User: The site on this DUF7660 domain-containing protein mixes acidic side chains, which are costly to pull out of water, with nonpolar groups and exposed loop backbone. How can an antibody Fv satisfy such a surface?

Target: MTMELESYLDKVIDEASFLEFARALQADKADEDRSEKKNPSNPYSHGCNGWQNTTIEGFLESAAAWAEDCDFGEALEPNANPWKKFALFLYGGKIYE

Starting Fv: VH: EVQLQQSGAELVRPGALVKLSCKASGFTSNYYFIHWVKQRPEQGLEWIGWIYRPTLIIIYDPRFRGKASITADTSSNTAYLQLSSLTSEDAAVYYCATPQLYEGQALAYWGQGTTLTVSA VL: DIQMTQSPSSLFASLGGKVTITCKASQDTSDVLAWFQHKPGKGPRLLIHYASYLQPGIPSRFSGSGSGRDYSFSISNLEPEDIATYYCLQYRGLKTFGGGTKLEIK

Predicted starting complex, target first:
């Protein structure tokens, strides 16, 4: 059974688990990019893994906007440590448009 | 094709609490975001917020913080909108909606709406 | 928070004619803007996404254009079924609907 990206996110508590999440996030994007090469979606749609942003600038803008709009996910996980907050920030870059 | 089935009409008293539901069926593996939208005849459409079902991350429009609570059941394809301290301003039709996978947050699929009436 | 100003609030038009509706955003939305048709008793219908991209199954007499802060939506060859209220939605970040445009056909 393969671990889902969200399982890696849930497990983030320290530097090591953050790096595991960061690698899972990278692999998730790489997998989407491979799927787009084999079966391209239309030019105005997103890929099969649900990445909302296709450029580095767009990813960072969305991550920052998400952090501002929801206070780094404070309502979901109050008082999360900095590694978890950084992981949630990066995840926002994937899902927030 | 996804289908969004919403709970039935509600008639409630001022100050009460109500919980509306939205169940997705069909090809539900593509429906990670559930949005809620309020419609009053003379005020048009207002976006309330969304829940991202895989992690339960929630975003609210600031105007609905403290009024609305969005939740989801991770074992089913159901999202909920809870409205508290009801007043006549909350009487409206409430829609759930979801984007199509690959289309960003453009709300392609909508439920039939749930009418909420608040009696004096 | 992005505000959307939709104009006009209501329109009267003739069958076979053309109408244009505009939405102006308080800040750049990067083309992340949609157009909806809403009829009483039904959920809204997505017509256009990403400013100009027609949703599958929507007739080509519906069109959208614009960029940055200024967006337009047009219906040509108006039909009786086009009687509805139309909304823009900016959907980058927090989502904001325009105030709506009620279209009536005489």

Expert: Each trial probes that by making swaps in the baseline, the best design so far. All structures and changes in binding are predicted, not measured. Numbering runs sequentially along each chain rather than following an antibody scheme.

User: Heavy-chain Q105 in CDR-H3 rests against target E97 and forms a backbone hydrogen bond with it. What is the predicted effect of Q105->E on binding?

Expert: Decline. The variant has no reliable placement on the target. A new negative charge near target E97 is probably repelled.

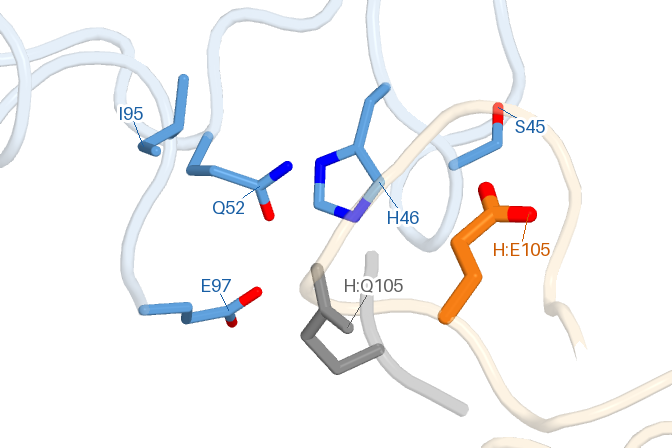
Heavy-chain Q105->E near target Q52 and E97, with the old side chain gray, the new one orange and target residues blue. These views use one predicted model apiece and draw its polar contacts as dashes; some don't hold up in repeat predictions, and the text doesn't count them.

User: Heavy-chain G104 grazes target H46, Q52 and E97, while light-chain G93 in CDR-L3 bonds backbone to backbone with E97. Heavy-chain G104->N plus light-chain G93->D: gain, loss, or wash?

Expert: A predicted loss, with no dependable binding arrangement. Crowding or the added acid could be responsible, but the swaps cannot be separated.

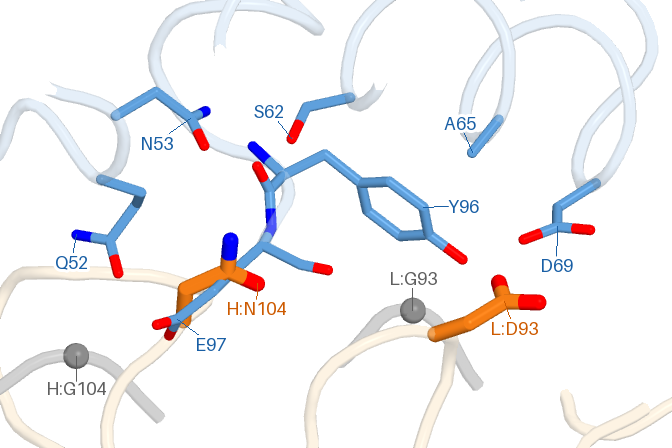
Light-chain G93->D and heavy-chain G104->N, overlaid near target Q52, D69 and E97.

User: Heavy-chain Y31 in CDR-H1 has no consistent target contact. Does Y31->K sort as stronger binder, weaker binder, or no change?

Expert: Stronger binder, as predicted, and it becomes the baseline. The lysine forms a salt bridge with target E4 and lies against N49, so its long, positive side chain likely puts an idle position to work. Heavy-chain Y102 also trades packing against target H46 for a hydrogen bond to the C48 backbone.

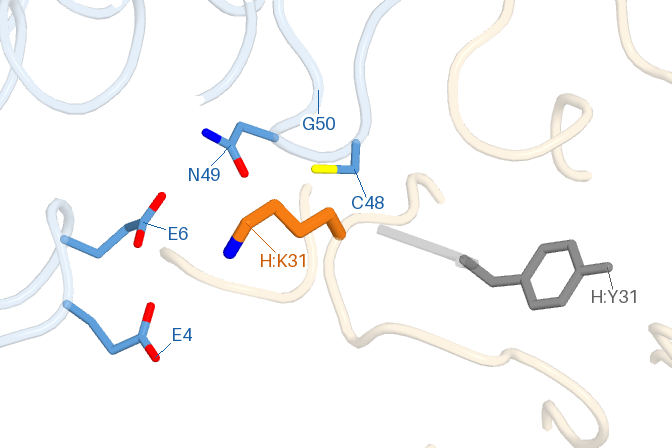
Heavy-chain Y31->K, overlaid near target E4 and N49.

User: Heavy-chain K31->N replaces that partner of target E4, and light-chain G93->A adds a methyl beside the backbone bond to target E97. Is this predicted to be the better binder?

Expert: No, predicted far worse, and its position on the target is uncertain. Losing the charge, crowding the backbone, or both might explain it.

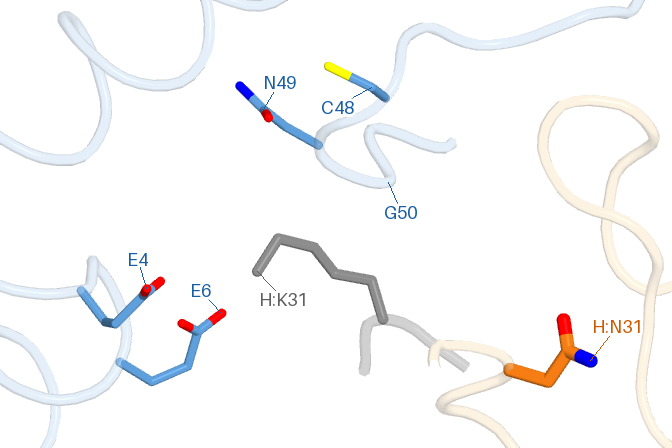
Heavy-chain K31->N, overlaid near target E4 and N49.

User: In CDR-H2, heavy-chain I57 touches target L76 and Y91, and heavy-chain I59 touches target W66, C70 and Y96. With I57->V and I59->M, does the antibody hold on as well?

Expert: No, it is expected to hold on far less well. No clear complex emerges. Reshaping both side chains may spoil the fit to this nonpolar patch.

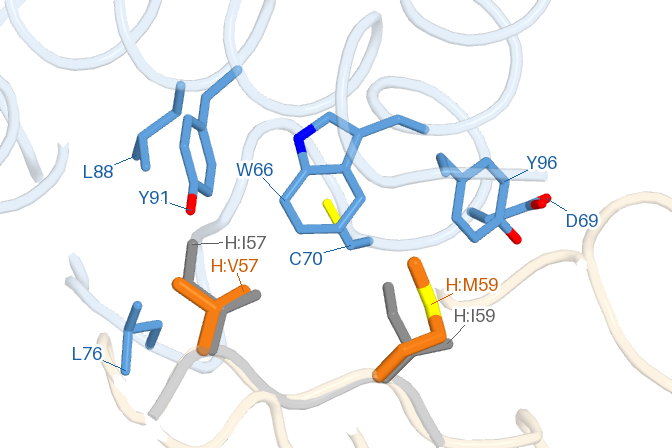
Heavy-chain I57->V and I59->M, overlaid near target W66, Y91 and Y96.

User: Take heavy-chain I59->K alone, at that contact with target W66, C70 and Y96. What is the predicted consequence, briefly?

Expert: Steep decline. There is no trustworthy structure to read, but in this baseline a charge may be hard to accommodate among those nonpolar groups.

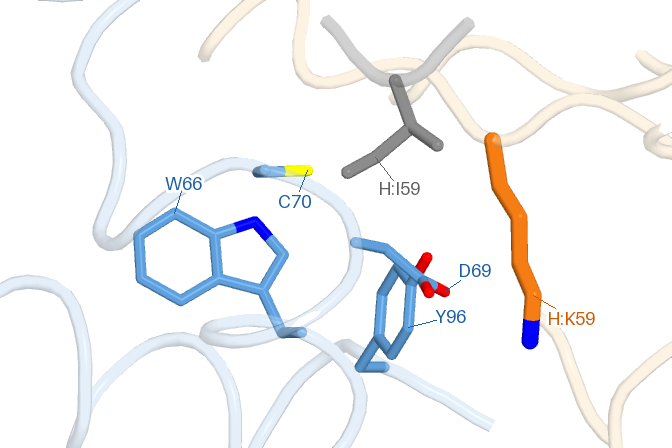
Heavy-chain I59->K near target W66, C70 and Y96.

User: Light-chain K95 in CDR-L3 hydrogen-bonds to the backbone of target E97. Quick check on K95->H: gain, loss, or wash?

Expert: A computed loss, with the new contacts unresolved. Histidine is shorter and mostly neutral, so it may lack the reach and charge for the target's acidic end.

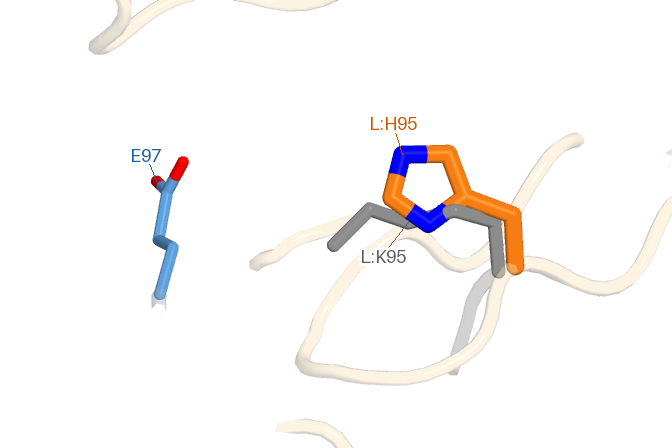
Light-chain K95->H near target E97.

User: Heavy-chain Y102 in CDR-H3 lies on target G47 and C48 and bonds to the H46 and C48 backbones. Is Y102->I stronger, weaker, or unchanged?

Expert: Predicted weaker, without a settled binding mode. Branched isoleucine probably fits this loop less well than a flat ring does.

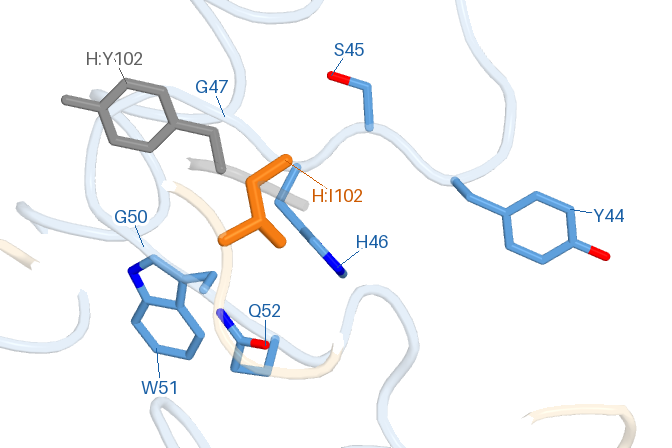
Heavy-chain Y102->I, overlaid near target H46 and G47.

User: Heavy-chain F33 in CDR-H1 touches target I95, while light-chain S30 in CDR-L1 has no stable partner. Is heavy-chain F33->W with light-chain S30->R predicted to bind better?

Expert: Yes, predicted better, and both swaps carry forward. The larger tryptophan ring keeps target I95 and extends to G50 and Q52, while the arginine forms a salt bridge with E61 on a target helix. Broader packing and charge pairing could each contribute.

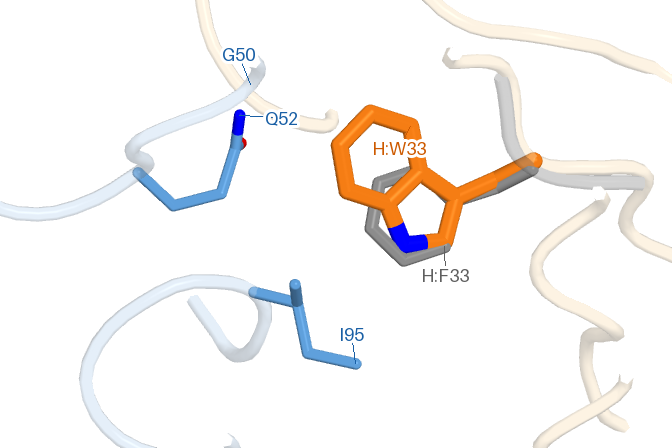
Heavy-chain F33->W near target G50, Q52 and I95.

User: In this baseline, heavy-chain I59 still sits against target W66, C70 and Y96. Does I59->K hold on as well here?

Expert: Yes, and even better in the prediction, so it joins the baseline. The lysine keeps only target Y96, but salt bridges appear from heavy-chain R65 to target D69 and from light-chain R30 to target E57. Heavy-chain Q105 and light-chain Y50 lose hydrogen bonds to target E97. The previous trial's swaps apparently let the interface adjust to a lysine it could not accept before.

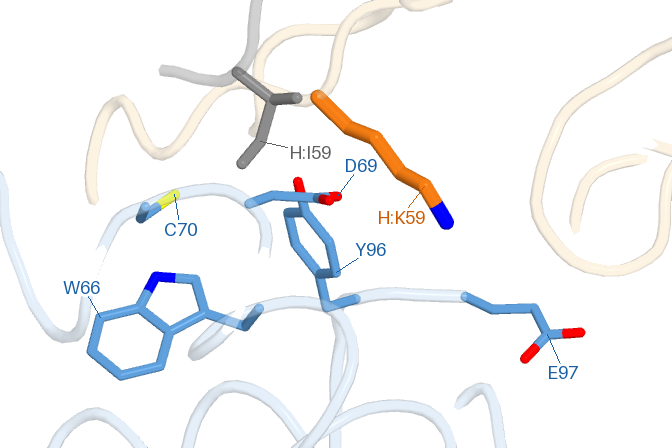
Heavy-chain I59->K near target D69 and Y96.

User: Light-chain Y91 in CDR-L3 now makes no persistent target contact. Can you sum up the predicted effect of Y91->T?

Expert: Sharp decline. The threonine only brushes target E97, and light-chain Y53 loses a hydrogen bond to the target S41 backbone. These contacts do not readily explain so large a drop.

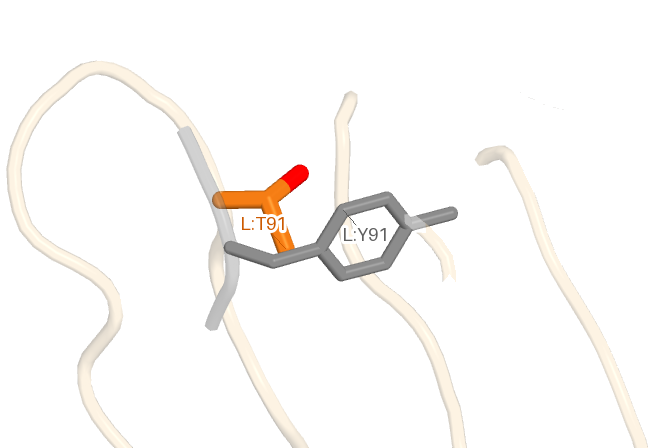
Light-chain Y91->T, with no target residue close enough to show.

User: Heavy-chain K31 currently leans on target N49, and light-chain R30 pairs with target E57 and E61. Heavy-chain K31->T plus light-chain R30->Y: gain, loss, or wash?

Expert: A large predicted loss. The threonine finds no lasting partner, and the tyrosine merely skims target Y44. Removing positive charges from an acidic interface is the likely cause, though neither swap is tested alone.

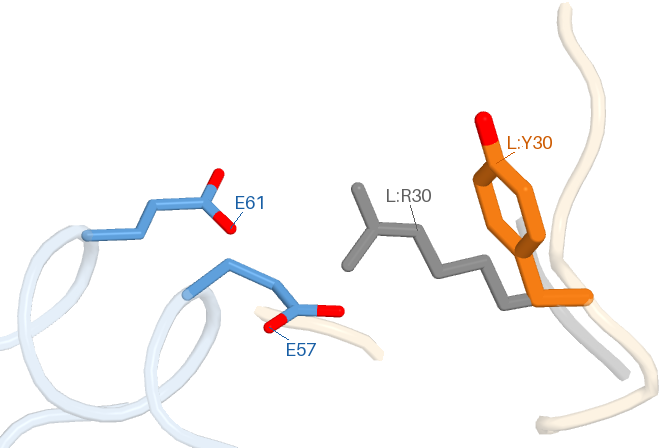
Light-chain R30->Y near target E57 and E61.

User: Neither light-chain V32 in CDR-L1 nor light-chain Y91 steadily engages the target in the baseline. Where does V32->K with Y91->T fall: stronger, weaker, or unchanged?

Expert: Predicted stronger, and both enter the baseline. The lysine lies along target E97, forms a salt bridge with it and hydrogen-bonds to the target Q52 backbone. The threonine hardly reaches E97. Since Y91->T alone does much worse, the lysine probably drives the gain, perhaps using room that the smaller threonine leaves.

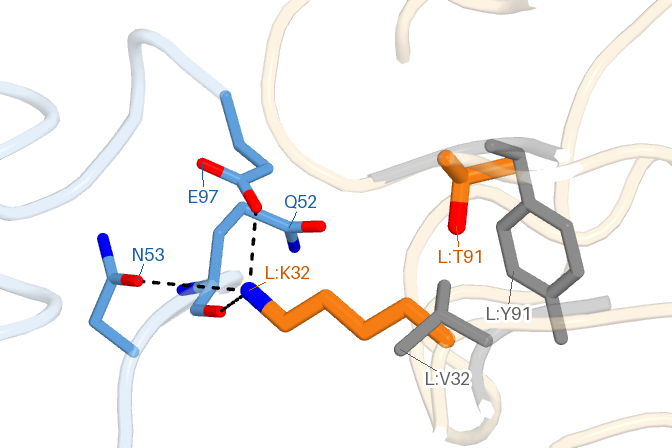
Light-chain V32->K and Y91->T near target Q52 and E97.

User: Light-chain Y53 in CDR-L2 now just grazes target P43. Is Y53->M predicted to be the better binder?

Expert: No, predicted comparable, so tyrosine stays. Methionine makes no regular contact, suggesting that this position contributes little here.

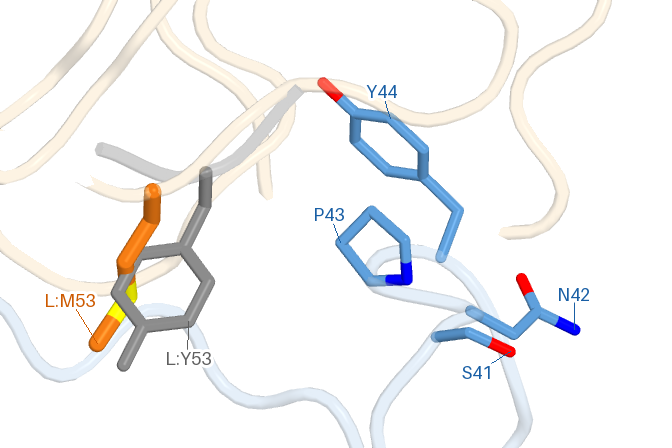
Light-chain Y53->M near target P43 and Y44.

User: Heavy-chain W50 in CDR-H2 presses on target I95 and Y96 and bonds to the E97 backbone. Heavy-chain L101 in CDR-H3 covers target C48 and G50. Does W50->L with L101->H hold on as well?

Expert: No, its predicted hold is far weaker, with no credible docked arrangement. Leucine lacks tryptophan's broad ring and hydrogen-bond donor, and histidine makes a nonpolar contact more polar. Either could matter.

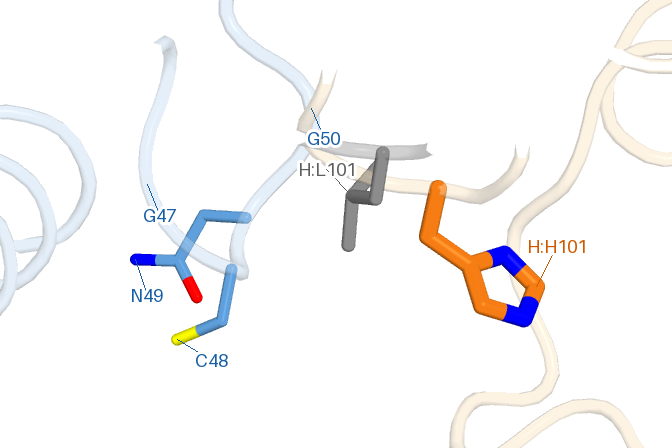
Heavy-chain L101->H, overlaid near target C48 and G50.

User: Light-chain D31 in CDR-L1 has no firm target contact. What is the predicted effect of D31->Y?

Expert: None. The tyrosine also stays unengaged, which may be why, although light-chain Y53 picks up target N42. The baseline stands.

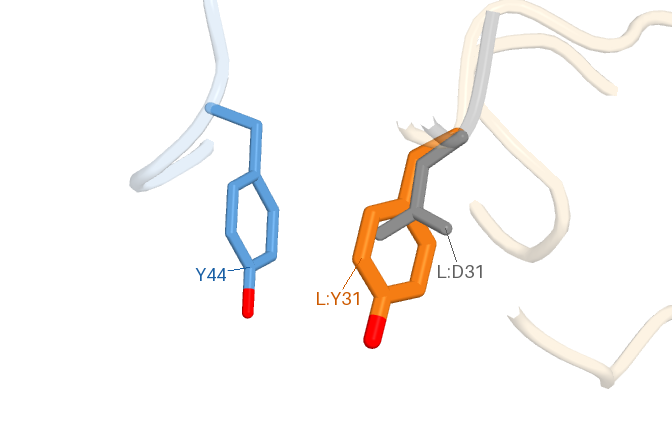
Light-chain D31->Y near target Y44.

User: Light-chain Y50 in CDR-L2 also lacks a steady partner now. Y50->W: gain, loss, or wash?

Expert: A predicted wash, so it is not kept. Tryptophan meets target Y44, and heavy-chain E103 meets target N53, but this extra packing seems to add little.

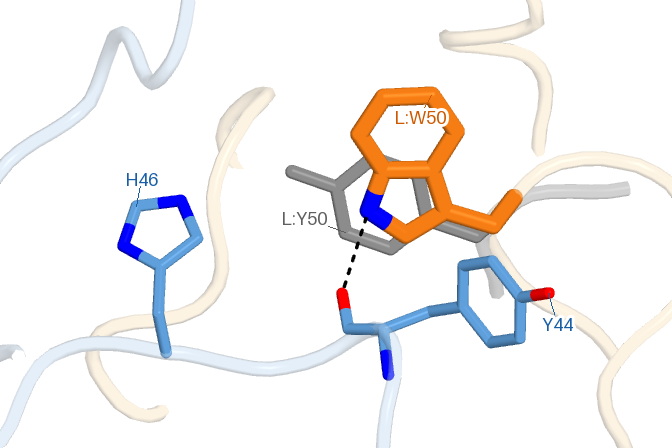
Light-chain Y50->W near target Y44 and H46.

User: Light-chain G93 retains its backbone hydrogen bond to target E97. Which bin suits G93->Y: stronger, weaker, or no change?

Expert: Much weaker in the prediction, with no convincing placement. Every variant replacing this glycine fares worse, and this one isolates the position. The loop probably needs glycine's small size or backbone flexibility.

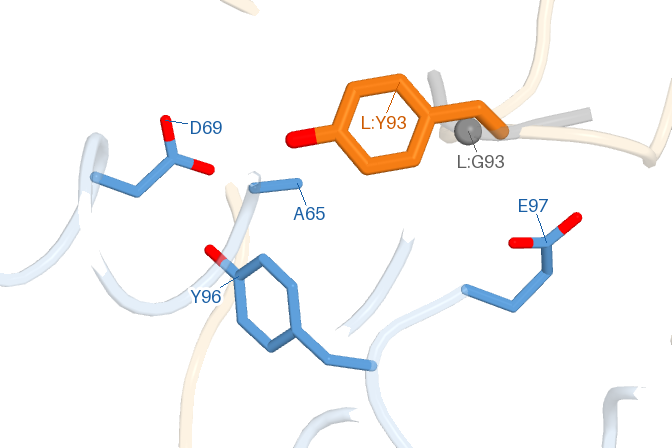
Light-chain G93->Y, overlaid near target Y96 and E97.

User: Which design comes out best overall?

Expert: The one with heavy-chain Y31->K, F33->W and I59->K, and light-chain S30->R, V32->K and Y91->T. It is predicted to bind far better than the start, with a confidently modelled interface.

Final Fv: VH: EVQLQQSGAELVRPGALVKLSCKASGFTSNKYWIHWVKQRPEQGLEWIGWIYRPTLIIKYDPRFRGKASITADTSSNTAYLQLSSLTSEDAAVYYCATPQLYEGQALAYWGQGTTLTVSA VL: DIQMTQSPSSLFASLGGKVTITCKASQDTRDKLAWFQHKPGKGPRLLIHYASYLQPGIPSRFSGSGSGRDYSFSISNLEPEDIATYYCLQTRGLKTFGGGTKLEIK

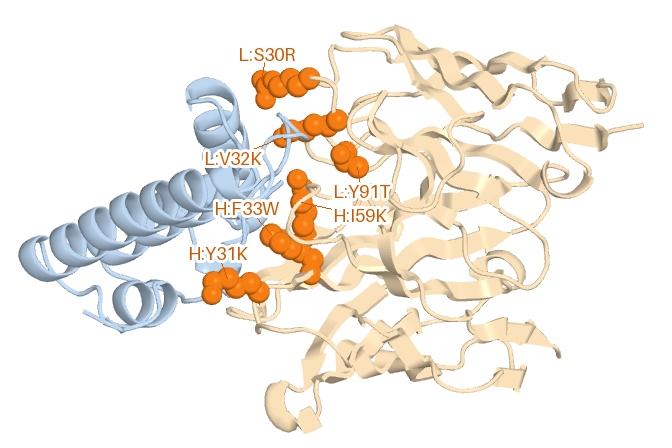
The final complex, with the target pale blue, the binder pale orange and side chains that differ from the start as orange spheres.

User: So what does this target want from a binder?

Expert: The predictions favor long, positive side chains placed within reach of its acids. Heavy-chain K31 and R65 meet target E4 and D69 respectively, light-chain R30 and R92 meet target E61, and light-chain K32 meets target E97.

They also favor aromatic and aliphatic packing. Heavy-chain W33, W50, Y52 and I57 gather around target I95, while heavy-chain L101 and Y102 cover the target loop from G47 to G50. Hydrogen bonds complete the fit, from light-chain G93 and K95 to target E97 and from heavy-chain Q105 to target Q52.

The predictions argue against enlarging light-chain G93, putting an acid at heavy-chain 105, trading the heavy-chain Y102 ring for isoleucine, or removing engaged positive charges. The swaps at light-chain 31, 50 and 53 make little difference. Heavy-chain K59 and light-chain T91 depend on the residues that accompany them, so neither should be assumed to transfer to another design on its own.